The site on this nuclear transport factor 2 family protein from Novosphingobium posed a familiar chemical problem: how to cover a surface of aliphatic and aromatic side chains without stranding the charges and backbone groups scattered among them. The binder was a 73-residue helical minibinder. All structures and changes in binding described here were computed, and none was measured.

Target sequence: MRLTWQTLRDRAELLDCLTRYAQGVDQRSWPLYDSAFHESAQVEVPGYMDAALSFVAFREMLASTFDALRLSGQHLLGNMRAEIDGDSARTVTEFLATTLEQAEGGSLREVTPGLYIDDFRRIDGEWRIVRHAIVRKAADGAVIPFASPIADAVRATLATDWLAVAASH

Starting binder sequence: MEEFVKKMVDILELVSSKMSKNGDIKKIRDYLVKKVKILEKEFEKYKNDEEKLEEIRDSLLEVGKILYHLFGG

At the outset, the binder's first helix lay against target L53, E60 and M61, and the following loop paired with the target backbone at Y48 and D50. The third helix ran past target T65 and L69, ending in a tail hydrogen-bonded to target Y21, Y116 and R136. Each design was made by mutating the best binder so far, the parent, and was compared with it.

The first design was G64I+F71L, both in the third helix. G64 had only grazed target T65 and L69, while F71 packed against target V45, Y48, M49 and M61. With this pair, predicted binding came out far stronger than for the parent. I64 rested on target S64, T65 and L69, and L71 kept the phenylalanine's partners. Isoleucine probably filled space that glycine left empty, and leucine may have fitted more comfortably, though their shares could not be separated. This design became the parent.

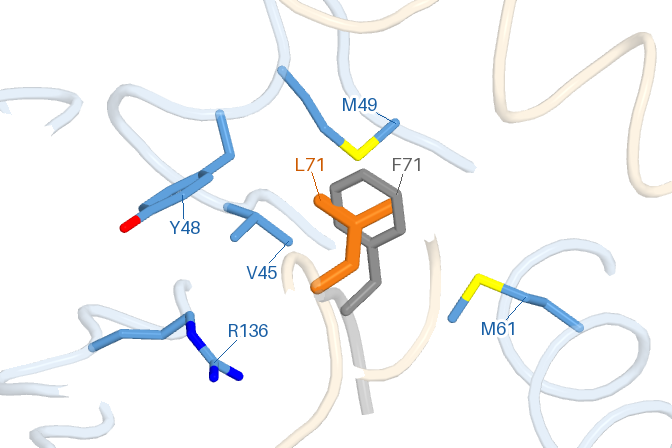
F71L is shown among target V45, Y48, M49 and M61, with the old side chain gray, the new one orange and target residues blue. Throughout, dashed lines are the polar contacts of just the one model drawn; the text follows the consensus of the predictions, so the two can differ.

I28V+L71A shortened two side chains: I28, which lay on target P145, and the newly installed L71. In sum, the prediction was a large setback. V28 had no lasting contact, and A71 only brushed target V45, F58, M61 and I134. Both mutations presumably left nonpolar surface uncovered.

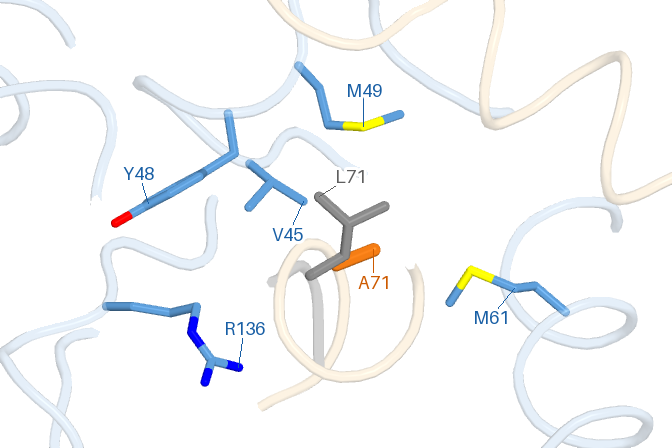
L71A is shown with target V45, Y48, M49 and M61.

I11F+L14F put aromatic rings on the first helix, where I11 had packed against target A57, E60 and M61, and L14 against target L53. The model indicated a much weaker interface and could not place the binder reliably. The rings may have been too bulky, but there were no trustworthy contacts to inspect.

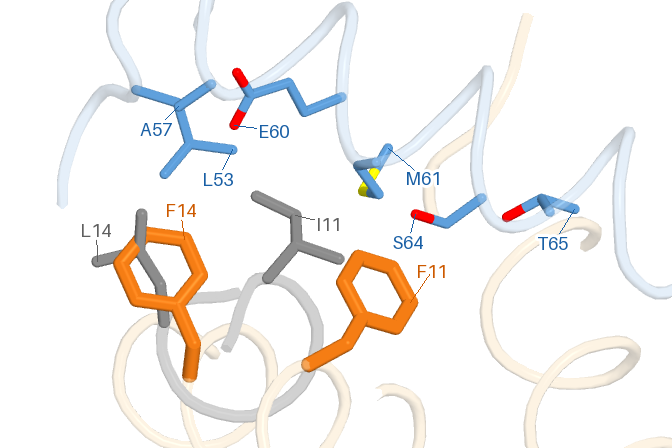
I11F+L14F is shown near target L53, A57, E60 and M61.

L14Q+K21R changed the leucine on target L53 and a loop lysine hydrogen-bonded through the backbone to target D50. These mutations were predicted to weaken binding greatly. R21 added a salt bridge to target D50, but Q14 scarcely reached target L53 and A57. The new ion pair apparently could not make up for the lost hydrophobic packing.

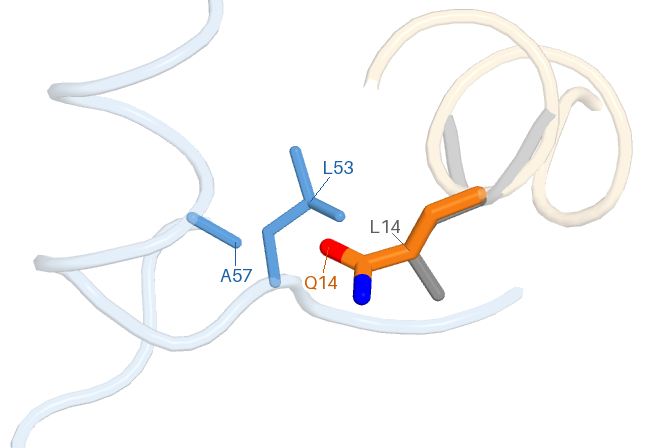
L14Q is shown beside target L53 and A57.

I11Y+I64H replaced two isoleucines, one on target A57, E60 and M61, the other on target S64, T65 and L69. By prediction, this was likely a far poorer binder than the parent. Y11 retained only target M61, while H64 hydrogen-bonded to target S64 and touched T65 but lost L69. Polar rings seemed poor substitutes for compact aliphatic groups here.

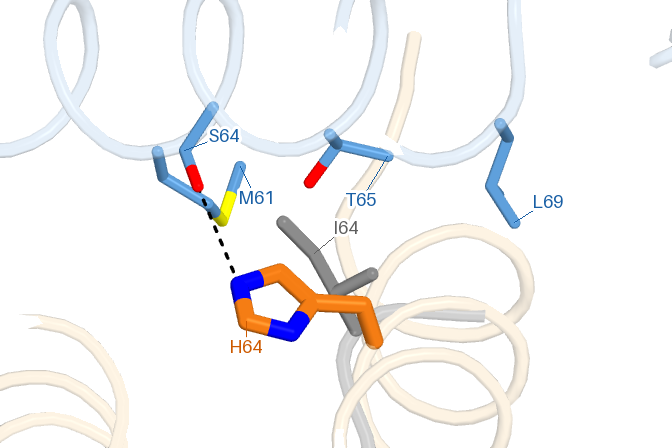
I64H is shown with target M61, S64, T65 and L69.

D24F+L61W enlarged D24, which lay against target P145, and L61, which packed on target A68 and L69. Relative to the parent, computed binding deteriorated sharply. No dependable pose emerged, so crowding by either ring remained only a guess.

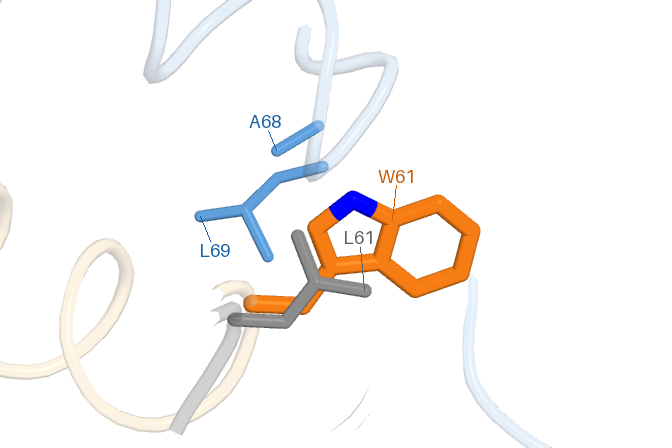
L61W is shown next to target A68 and L69.

M19V+G72W altered a loop methionine that skimmed target Y48, M49 and D50, and a tail glycine with a backbone hydrogen bond to target R136. With these, predicted binding came out about equal to the parent's. V19 remained peripheral. W72 kept the hydrogen bond and reached target V25, F66, H75, A97 and T99, so there was apparently room for an indole. However, binder I11, L14 and I64 each lost a contact, perhaps cancelling the gain. The parent was retained.

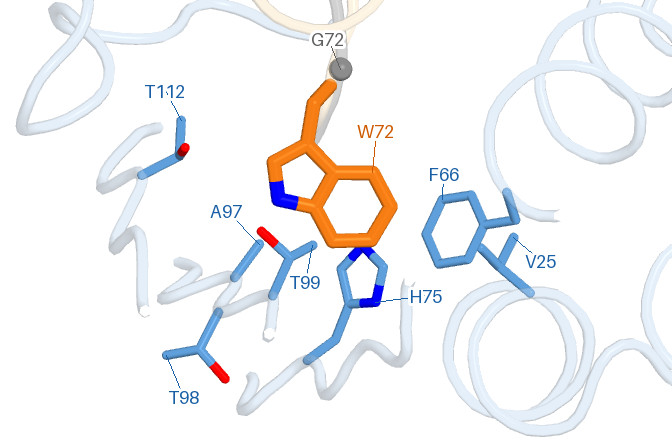
G72W is shown among target V25, F66, H75, A97 and T99.

I11Q+K18L again changed the isoleucine on target A57, E60 and M61, along with K18, which packed on target M49, A51 and L53 and hydrogen-bonded to the backbone of target D50 and A52. The computed result amounted to a major setback. Q11 traded its packing for a hydrogen bond to target S64. L18 kept the backbone pairing with target D50 but lost A51 and the bond to A52, which leucine's side chain cannot donate. Binder L14 and V15 also left target L53, suggesting that the whole helix had loosened.

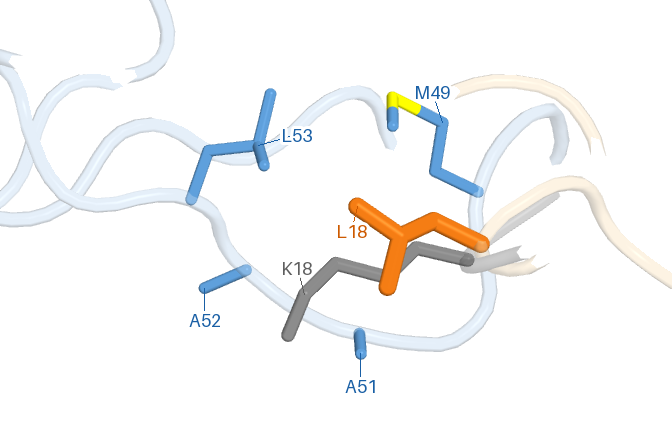
K18L is shown with target M49, A51, A52 and L53.

I11V+Y68H trimmed the same isoleucine and replaced Y68, whose ring lay among target L62, T65, F66, L71 and T99. The model had this pair weakening the interface. V11 held only target M61. H68 hydrogen-bonded to target T99 and E110 and touched L69, but gave up L62, T65 and F66. The new polar bonds probably did not repay the packing lost at both positions.

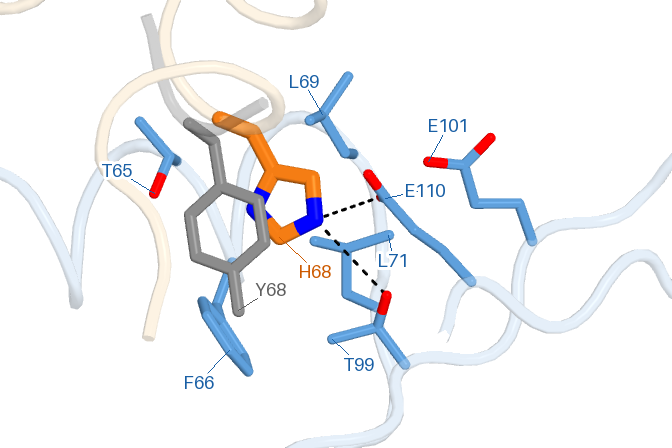
Y68H is shown with target T65, F66, L71, T99 and E110.

F4Y+V15Y introduced tyrosines at F4, in glancing contact with target A68, and V15, which sat on target L53 and M61. The pair was predicted to weaken binding severely, and the binder's position became uncertain. V15 was the more engaged of the two, so its enlargement was the more plausible culprit.

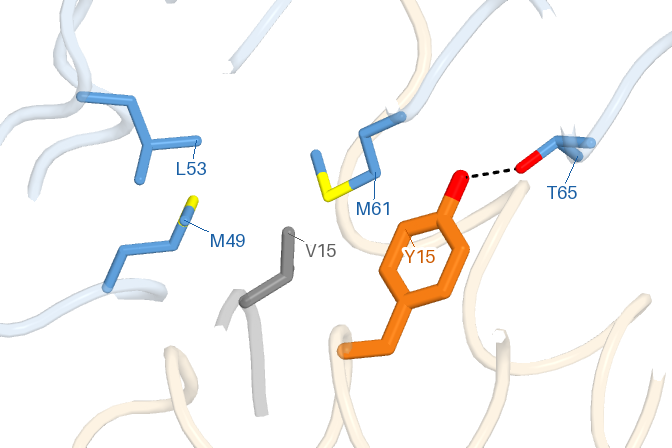
V15Y is shown near target M49, L53, M61 and T65.

I11H+L70W changed the isoleucine on target A57, E60 and M61, and a leucine that lay on target Y48 with a backbone hydrogen bond to target R136. The calculation made this likely a much poorer binder than the parent. It yielded no credible arrangement from which to tell whether polarity, bulk or both were responsible.

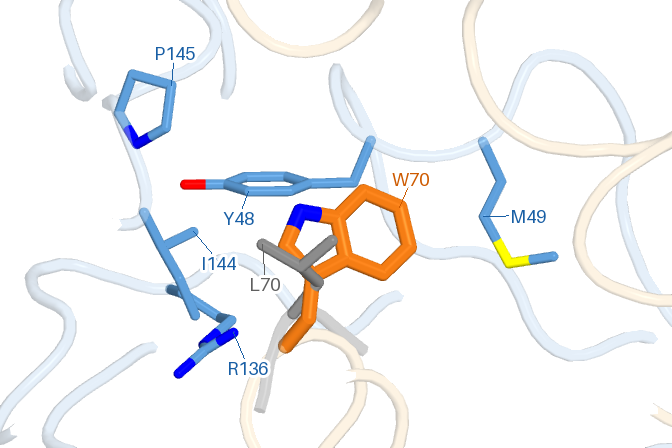
L70W is shown near target Y48, R136, I144 and P145.

M19W+S20D fell in the binder's first loop. M19 was peripheral, whereas S20 paired with the backbone of target Y48, packed on Y48 and M49, and hydrogen-bonded to D50. Against the parent, predicted binding deteriorated steeply, with no convincing pose. An aspartate could have repelled target D50, although the tryptophan might equally have disturbed the loop.

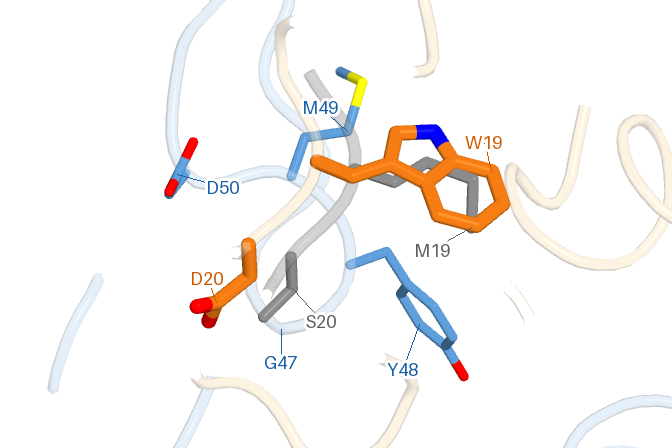
M19W+S20D is shown alongside target G47, Y48, M49 and D50.

M8K+H69K introduced lysines at M8, which hardly touched target A68, and H69, which hydrogen-bonded to target E110 and, through the backbone, to R136. With this pair, predicted binding came out stronger than for the parent. K8 packed along target S64 and D67 and formed a salt bridge to D67, against which binder F4 also settled. K69 formed a salt bridge to target E110 and kept the backbone bond. Matching target acids with flexible positive side chains was the likely benefit, though neither lysine was tested alone. This design became the parent.

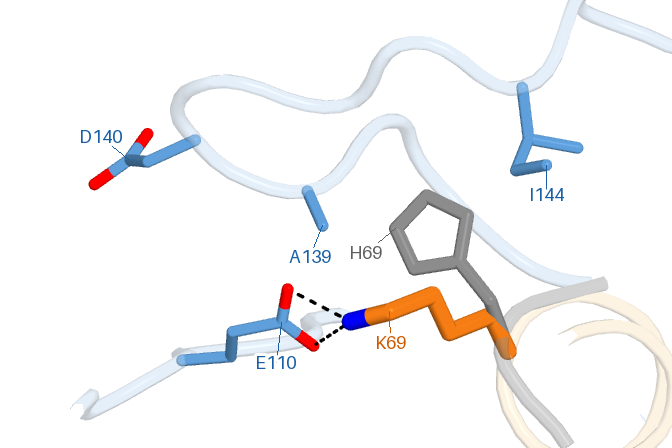
H69K is shown with target E110, A139, D140 and I144.

E42L+G73I changed a second-helix glutamate with no persistent target contact and the terminal glycine, which made backbone hydrogen bonds to target H75 and Y116. The predicted balance was a setback. L42 stayed clear of the target, while I73 packed on target L62 and lost both bonds. Binder Y68 lost target L62, and binder L71 lost target M61, suggesting that the added side chain displaced its neighbors.

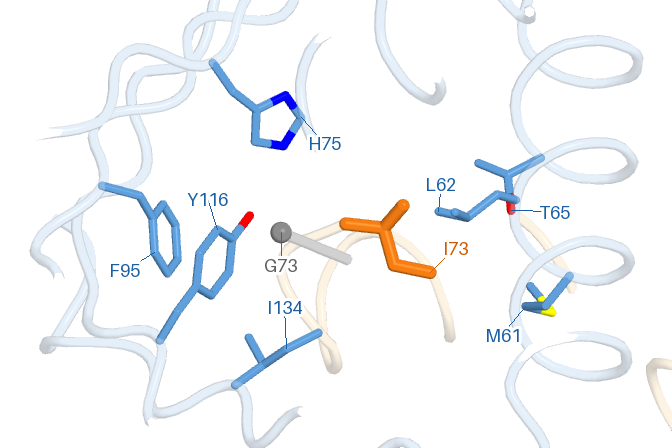
G73I is shown among target M61, L62, H75 and Y116.

Y68F+L71F removed the hydroxyl from the tyrosine among target L62, T65, F66, L71 and T99, and restored phenylalanine where leucine packed on target V45, M49 and M61. The model indicated a much weaker interface. F68 gained target L69 but lost L62 and F66, while F71 kept the leucine's partners and added target Y48. The drop fitted a preference for leucine at binder position 71, but the shifted ring at 68 could also have accounted for it.

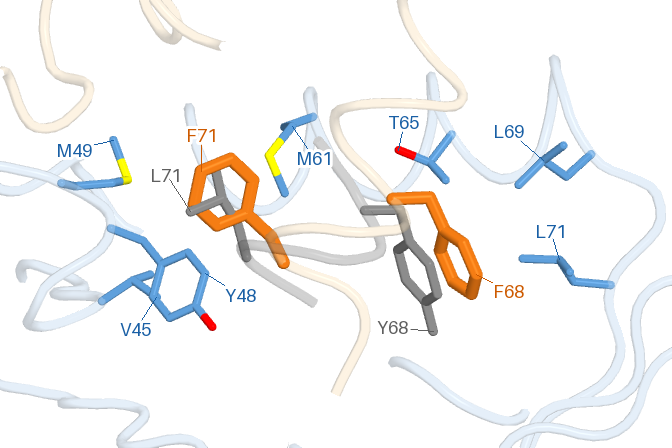
Y68F+L71F is shown with target V45, Y48, M49, M61, T65 and L69.

F4E+G73I replaced the phenylalanine on target D67 and, again, the glycine bonded to target H75 and Y116. These mutations were predicted to leave binding about as it was, and were not kept. E4 sat near the like charge of target D67, and I73 exchanged its hydrogen bonds for packing on target M61 and L62. The contacts did not explain why this pair fared better than E42L+G73I, but isoleucine at the terminus was evidently not always costly.

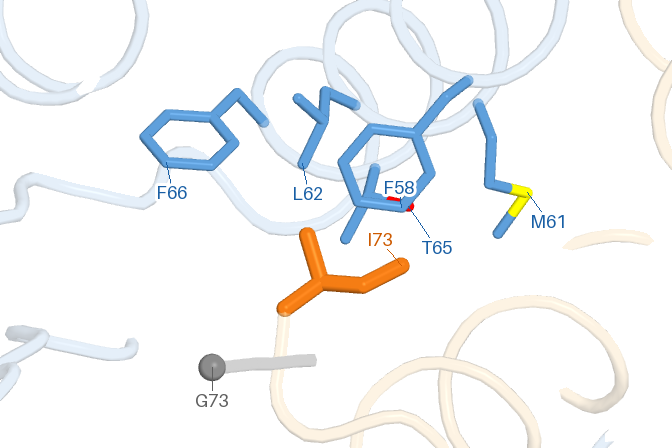
G73I is shown near target M61, L62, T65 and F66, with the old binder laid onto the new pose.

G72P+G73I replaced both tail glycines, the first hydrogen-bonded to target R136 and the second to target H75 and Y116. The prediction was for a far poorer binder than the parent. I73 made backbone bonds to target Y21, H75 and Y116 and packed on L62 and H75, but P72 lost the bond to target R136 and lay against I134. Since G73I had done less harm in other pairings and tryptophan had been tolerated at binder position 72, proline's restricted backbone was the likelier problem.

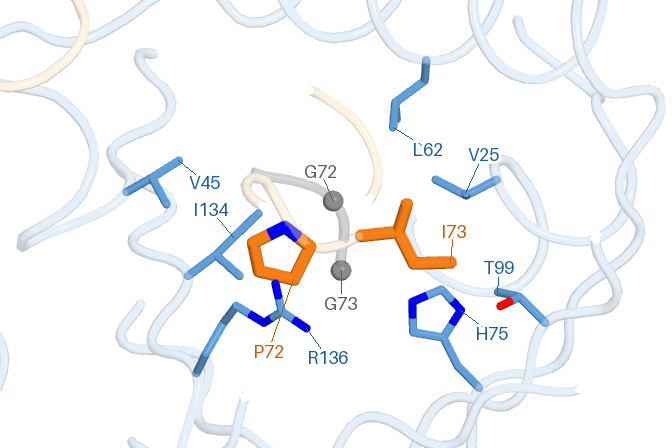
G72P+G73I is shown among target L62, H75, I134 and R136.

The best design overall was the start plus M8K+G64I+H69K+F71L, with far stronger predicted binding than the starting binder and a confidently modelled interface.

Final binder sequence: MEEFVKKKVDILELVSSKMSKNGDIKKIRDYLVKKVKILEKEFEKYKNDEEKLEEIRDSLLEVIKILYKLLGG

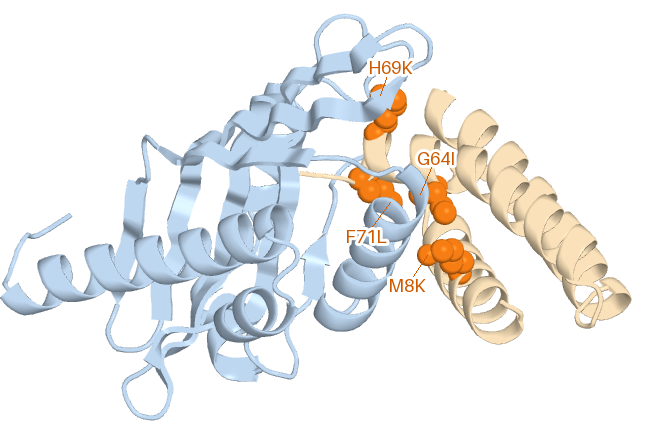
The final complex is shown with the target pale blue, the binder pale orange and the side chains that differ from the start as orange spheres.

For this target, the predictions favored medium-sized aliphatic side chains at the main hydrophobic contacts: binder I11, L14 and V15 over target L53, A57 and M61, binder I64 on target T65 and L69, and binder L71 against target V45, M49 and M61. They also favored keeping binder Y68 against target L62 and F66, and binder L70 on target Y48. Around this core, they favored lysines at binder positions 8 and 69, facing target D67 and E110, and intact hydrogen bonding from binder K18 and S20 to the target loop spanning Y48 to A52. The tail glycines preserved backbone bonds to target H75, Y116 and R136, and no replacement brought a predicted gain.

The predictions argued against large rings on the contact face of the first helix, polar or smaller substitutes in the hydrophobic core, an acid at binder position 20 and proline at 72. Because every mutation came with a partner, these preferences were firmer as a pattern than at any single position.